# Binding a helix and loop on a SPOR domain

Charged side chains are costly to take out of water, while small nonpolar ones offer little to grip. The site considered here, a helix and the loop after it on a SPOR domain-containing protein from Burkholderiales, has both: alanines, a leucine and an isoleucine lie among glutamates and lysines. The starting binder is a 63-residue minibinder with three helices.

Target sequence: MQAKPRAGDEPGAPAAAITASPPVAVAPPSSPAVDTKGDDRASYLLQAGAYRSSSDAEGMKAKLALIGFEARVLTAEVNGQTMYRVRVGPYAQLDTMNRARARLAENGIEASVVRQR

Starting binder: MDEEDQYRLVRRLFREYGRDPEAFRRFREALLRAVEQLPPEQAALRRFVLRELELYDRARAAA

The predicted pose of the binder on its target:
Amino acid sequence: MQAKPRAGDEPGAPAAAITASPPVAVAPPSSPAVDTKGDDRASYLLQAGAYRSSSDAEGMKAKLALIGFEARVLTAEVNGQTMYRVRVGPYAQLDTMNRARARLAENGIEASVVRQR
Amino acid sequence: MDEEDQYRLVRRLFREYGRDPEAFRRFREALLRAVEQLPPEQAALRRFVLRELELYDRARAAA
Repeated sequence: MQAKPRAGDEPGAPAAAITASPPVAVAPPSSPAVDTKGDDRASYLLQAGAYRSSSDAEGMKAKLALIGFEARVLTAEVNGQTMYRVRVGPYAQLDTMNRARARLAENGIEASVVRQR
Repeated sequence: MDEEDQYRLVRRLFREYGRDPEAFRRFREALLRAVEQLPPEQAALRRFVLRELELYDRARAAA
């Protein structure tokens, strides 16, 4: 549901899954159903950028596809502003993630590591 | 390694962004800059992208 429904009518629904808790990434109420799916693999994401417009985020997504990376655009609010974050992954192994990050850097893309649990 | 994955991803994005000319304009600028930075070993991918851009531009002009 998160990145698949790119229909754009409801960008992840206002507060449906995320508004439950202000704590970030650590709070169990944020994604208890995902954790309870019994999928306890360590997953790493690389955030290639954060943009104030979806068009800019989609442009980075296109650039990533040219170098062989499928990216997702995620919407978030930061200080009252809507931000579009472009993330690549998931990667199950740290070594694979590090190689991808190095390849992104060779193409002028500085990506931040985001752990998905 | 799998060049077919790159071509498949590019085609998907052209289909997605081709529906909205404004989104396609920004996508096009980013895409062209990335294509210019491709190493010589990926000249086939570069030609493919440029051809897809020409086809989309011609289709929009004909519409």

However plausible they look, all structures and binding effects below are computed, not measured. Swaps are made in the binder, and each mutant is compared with the parent sequence, the best design up to that point.

## Helices 2 and 3 against the target helix

Tyrosine in place of Arg26, asparagine in place of Phe27 and threonine in place of Ala30 give a predicted loss. Originally, Phe27 grazes target Glu58 and Ala62, Ala30 grazes target Gly59, and Arg26 has no steady partner. The mutant cannot be placed reliably on the target, so the cause is unclear.

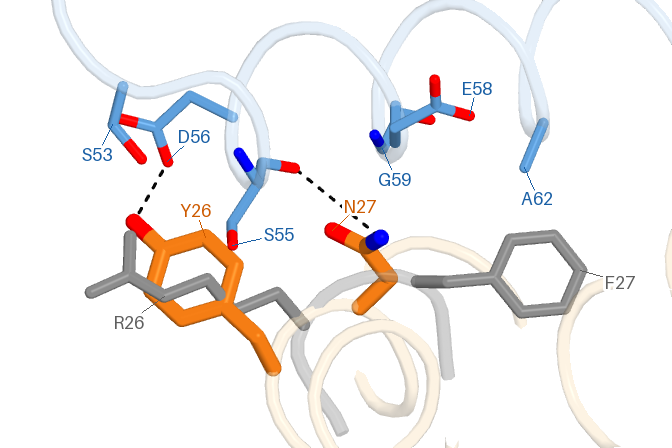
Asn27 and Tyr26 near target Ser55, Glu58 and Ala62, with old side chains gray, new ones orange and target residues blue. Each close-up shows one of several predicted models, with close polar atoms joined by dashes; only those that persist from model to model count as bonds in the text.

Leucine in place of Arg26 with tyrosine in place of Val35 is inferior by the score. Val35 rests on target Leu66, where a large ring may not fit, but no dependable pose emerges to confirm this.

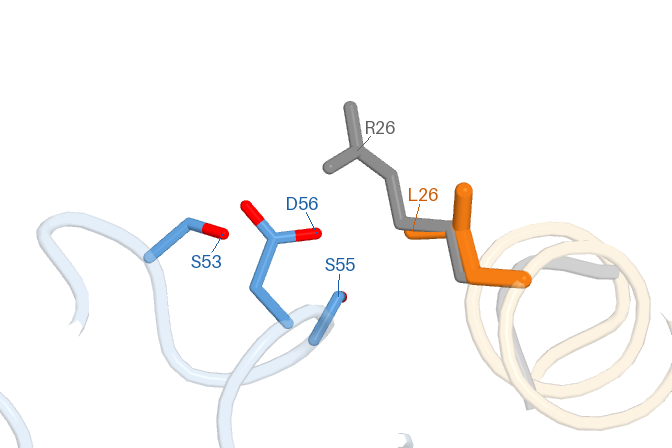
Leucine in place of Arg26, laid onto the parent's pose near target Ser53, Ser55 and Asp56.

A mutant with glutamine in place of Arg12, arginine in place of Phe27 and phenylalanine in place of Leu45 is predicted to be deleterious. Its placement is also uncertain. Glutamine cannot reproduce Arg12's salt bridge to target Glu70, and phenylalanine adds bulk where Leu45 meets target Leu66, so either could contribute.

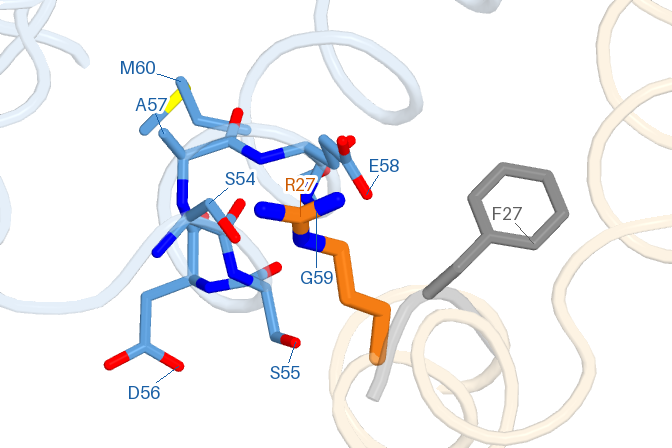
Arginine in place of Phe27, laid onto the parent's pose near target Ser55, Glu58 and Gly59.

## Helix 1 along the target helix and loop

Methionine in place of Asp2, lysine in place of Gln6 and isoleucine in place of Leu9 give a predicted gain, and this mutant becomes the parent sequence. Lys6 gives up glutamine's hydrogen bond to the backbone of target Leu66 and lies against Leu66 and Ile67, which suits its long hydrocarbon stem. Ile9 covers the same target residues as leucine: Ala65, Gly68, Phe69 and Glu70. Met2 brushes target Gly68 and Arg103, and binder Tyr17 gains a hydrogen bond to target Glu58. No single swap can take the credit.

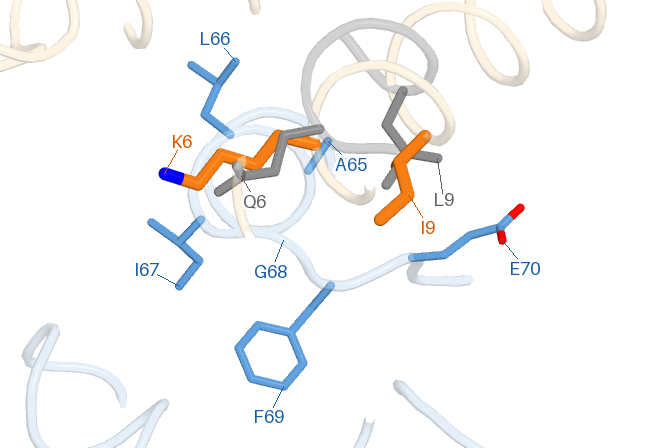
Ile9 and Lys6 replacing leucine and glutamine beside target Ala65 through Glu70.

Serine in place of Met2, glutamine in place of Lys6 and leucine in place of Ile9 are together inferior by the score. This near reversal restores the backbone hydrogen bond to target Leu66, but position 2 loses touch and binder Tyr17 loses hydrogen bonds to target Glu58 and Lys61. The recovered bond apparently does not compensate.

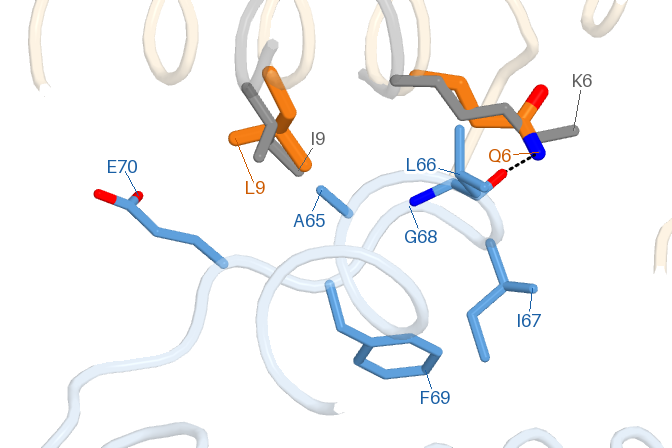
Leu9 and Gln6 replacing isoleucine and lysine beside target Ala65 through Glu70.

Tyrosine in place of Arg12 and glutamate in place of Leu13 produce a predicted loss. Tyr12 still lies against target Glu70 but cannot form a salt bridge. Glu13 makes one with target Lys61, which leucine only skims. Because binder Glu16 already pairs with that lysine, a second acid may add too little to offset the change at position 12.

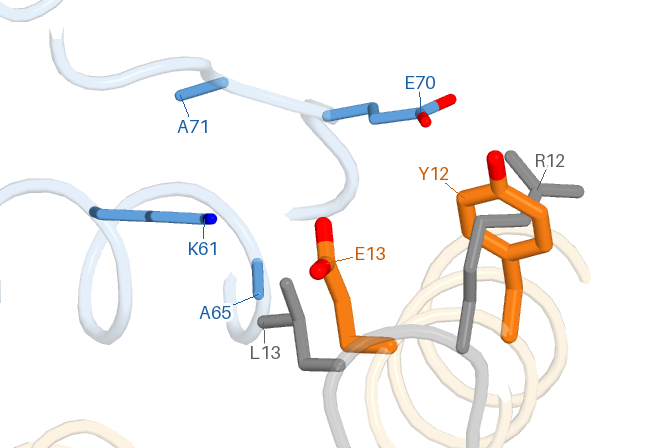
Glu13 and Tyr12 replacing leucine and arginine near target Lys61, Ala65 and Glu70.

## Both sides of the target helix

Tryptophan in place of Ala30 with phenylalanine in place of Ala34 is predicted to be neutral, so the parent sequence stays. The alanines sit against target Glu58 and Ala62, respectively. In the mutant the binder adopts another pose, with both rings on target Leu66 and Ile67. Trp30 also meets target Lys63 and hydrogen-bonds to the backbone of Asn107. The rings seem to trade one fit for another.

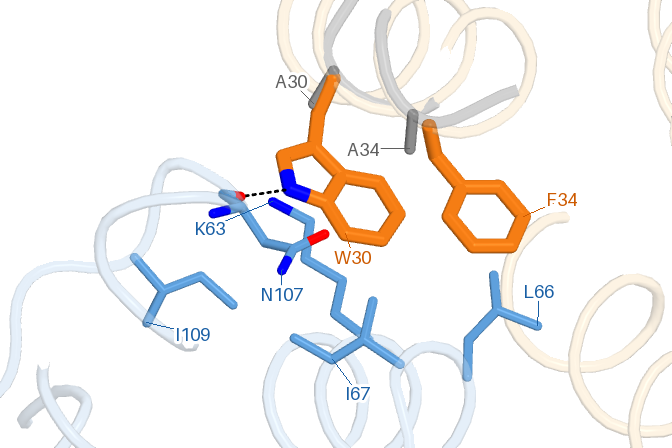
Trp30 and Phe34 near target Lys63, Leu66, Ile67 and Asn107, with the parent laid onto the new pose.

Asparagine in place of Lys6, tyrosine in place of Phe27 and glutamate in place of Ala30 cause a large predicted loss. No convincing pose remains. Judging from the parent, Glu30 would face the like charge of target Glu58, Tyr27 would bring a hydroxyl near target Ala62, and Asn6 would offer less nonpolar surface to target Leu66 and Ile67.

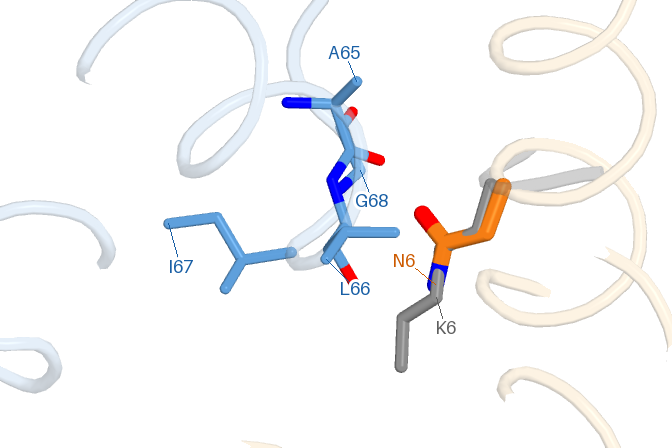
Asparagine in place of Lys6, laid onto the parent's pose beside target Leu66, Ile67 and Gly68.

Valine in place of Tyr17 plus asparagine in place of Phe27 is predicted to be deleterious. Tyr17 lies along target Glu58 and Lys61 and hydrogen-bonds to both, whereas the short valine reaches neither. Asn27 exchanges phenylalanine's contact with target Ala62 for hydrogen bonds to Glu58 and the Gly59 backbone. These may be a poor return for two aromatic surfaces.

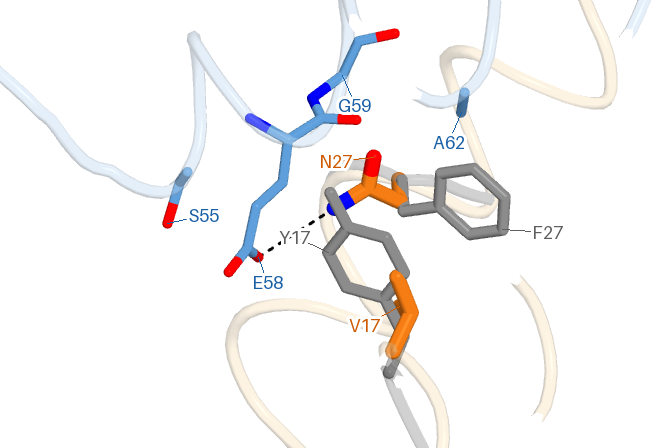
Asn27 and Val17 near target Glu58, Gly59 and Ala62, with the parent laid onto the new pose.

The mutant carrying glycine in place of both Lys6 and Ala30, and glutamate in place of Leu45, is inferior by the score. The glycines make only glancing contacts. Glu45 leaves target Leu66, as does binder Leu31, and binder Glu16 loses its salt bridge to target Lys61. Uncovering Leu66 is a likely cost, and glycine also tends to destabilize helices.

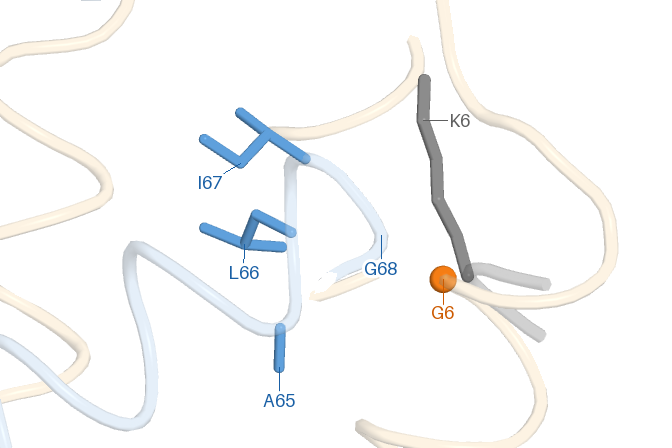
Glycine in place of Lys6 beside target Ala65 through Gly68.

Methionine in place of Phe27 with aspartate in place of Gln42 is predicted to be beneficial, and both swaps are kept. Position 27 moves from target Ala62 to Glu58, where flexible methionine can lie along the glutamate's stem. Binder Arg26 now forms a salt bridge with Glu58, while binder Leu13 settles on target Lys61 and binder Ala34 on target Leu66. Tyr17 loses both hydrogen bonds, suggesting they are dispensable. Position 42, in a loop, has no steady contact before or after, though an indirect effect is possible.

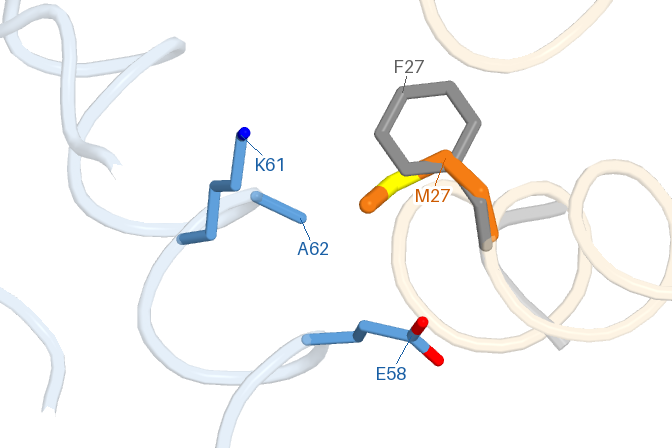
Methionine in place of Phe27 near target Glu58, Lys61 and Ala62.

Phenylalanine in place of Ala30 and tyrosine in place of Ala34 give a predicted loss. As with the earlier aromatic pair, the pose changes and both rings land on target Leu66 and Ile67. The alanines in the parent lie close to target Ala62, and their small size probably permits that approach.

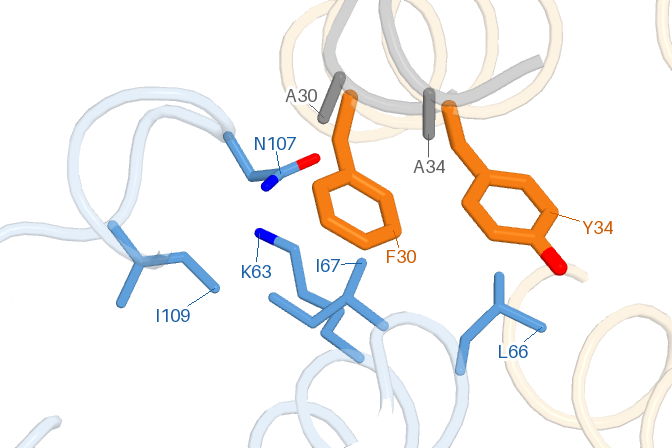
Phe30 and Tyr34 near target Lys63, Leu66, Ile67 and Asn107, with the parent laid onto the new pose.

## The periphery and the nonpolar centre

Leucine in place of Glu3, lysine in place of Tyr7 and arginine in place of Ala59 are superior by the score and enter the parent sequence. None of these positions steadily touches the target, before or after. Binder Lys6 adds a contact with target Gly68, but the contacts otherwise leave the result unexplained.

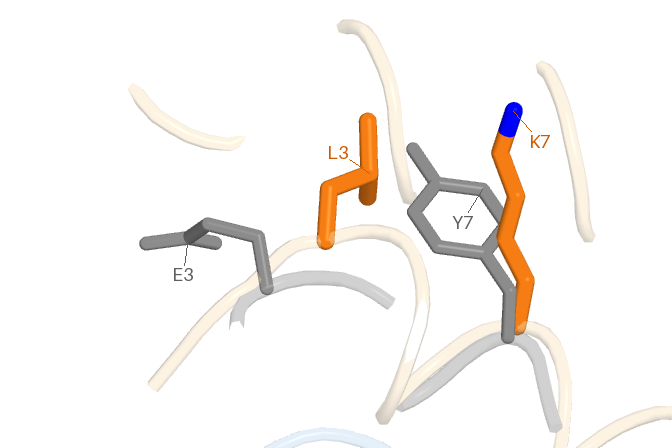
Leucine in place of Glu3 and lysine in place of Tyr7, with no target residue close enough to draw.

Tyrosine in place of both Arg12 and Leu31 is predicted to be strongly deleterious. Position 12 again loses its salt bridge to target Glu70. Tyr31 spreads beyond leucine's contact with target Ala62 onto Ala65 and Leu66, while binder Arg26 and Met27 lose their hold on target Glu58 and binder Ile9 leaves target Phe69. The ring may wedge the surfaces apart.

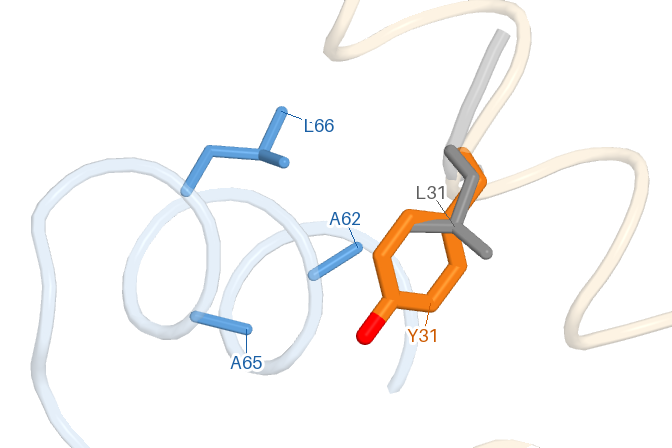
Tyrosine in place of Leu31 against target Ala62, Ala65 and Leu66.

Serine in place of Met1 and glutamine in place of Ala63 bring a predicted gain and are carried forward. These are the binder's two ends. Neither contacts the target steadily in either design, so the interface offers no explanation.

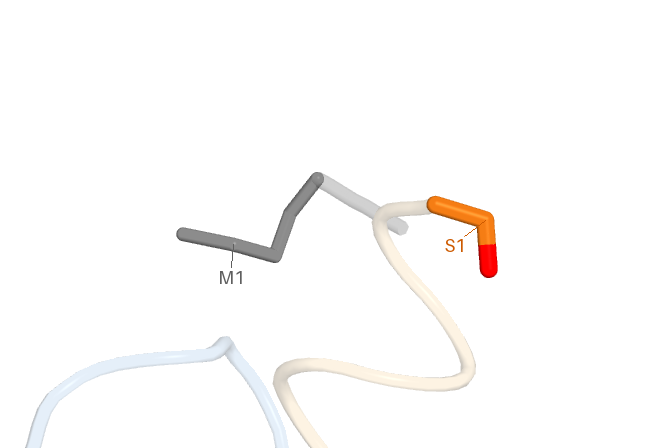
Serine in place of Met1, with the parent laid onto the new pose and no target residue close enough to draw.

Proline in place of Lys6, phenylalanine in place of Met27 and alanine in place of Arg59 are inferior by the score. Pro6 keeps target Leu66 and Gly68 but loses Ile67, Phe27 only grazes target Glu58, and position 59 remains out of contact. Binder Leu3 now reaches target Phe69 and Arg103, but the salt bridges from binder Glu16 and Arg26 disappear. Proline may distort helix 1, gaining contacts near its start at the expense of those farther along.

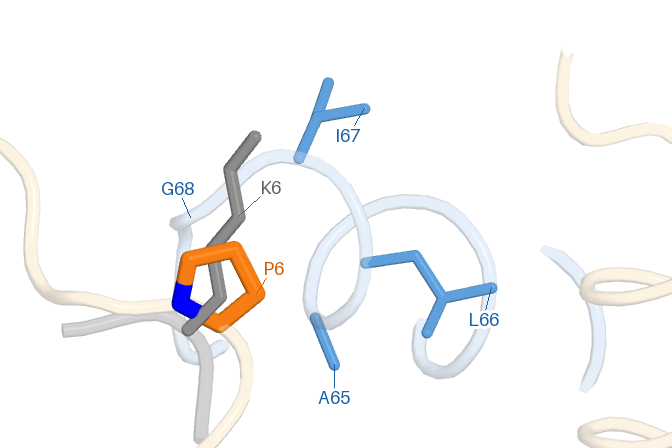
Proline in place of Lys6 beside target Ala65 through Gly68.

## The interface as a whole

The best design is the parent sequence carrying Ser1 and Gln63. It is far superior to the start by the score, and its interface is predicted with confidence.

Final binder: SMLEDKKRIVRRLFREYGRDPEAFRRMREALLRAVEQLPPEDAALRRFVLRELELYDRRRAAQ

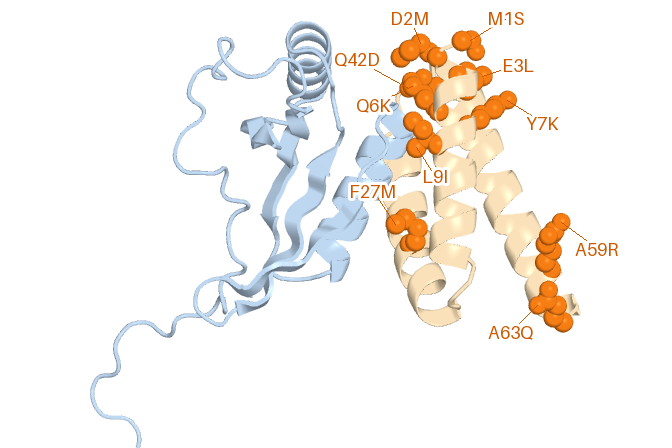
The final complex, with the target pale blue, the binder pale orange and side chains that differ from the start as orange spheres.

Since every mutant combines swaps, preferences at single positions are inferences. The predictions favor a close-fitting aliphatic centre: binder Leu31 and Ala34 on target Ala62, with Ala34, Leu38 and Leu45 around target Leu66. Along helix 1, they favor a long side chain such as Lys6 over target Leu66 to Gly68, and Ile9 across target Ala65 and the loop.

Around that centre, they favor complementary charges: binder Arg12 for target Glu70, Glu16 for target Lys61, and Arg26 for target Glu58. Binder Leu13, Tyr17 and Met27 add packing against the Lys61 and Glu58 side chains.

The predictions argue against removing the positive charge at binder position 12, shortening Lys6 or Tyr17, and putting acids at 30 or 45. Aromatic rings at 30 and 34 shift the pose without a predicted gain, and those at 31, 35 and 45 appear only in inferior mutants. An extra contact seems worthwhile only if the nonpolar fit and the surrounding salt bridges survive it.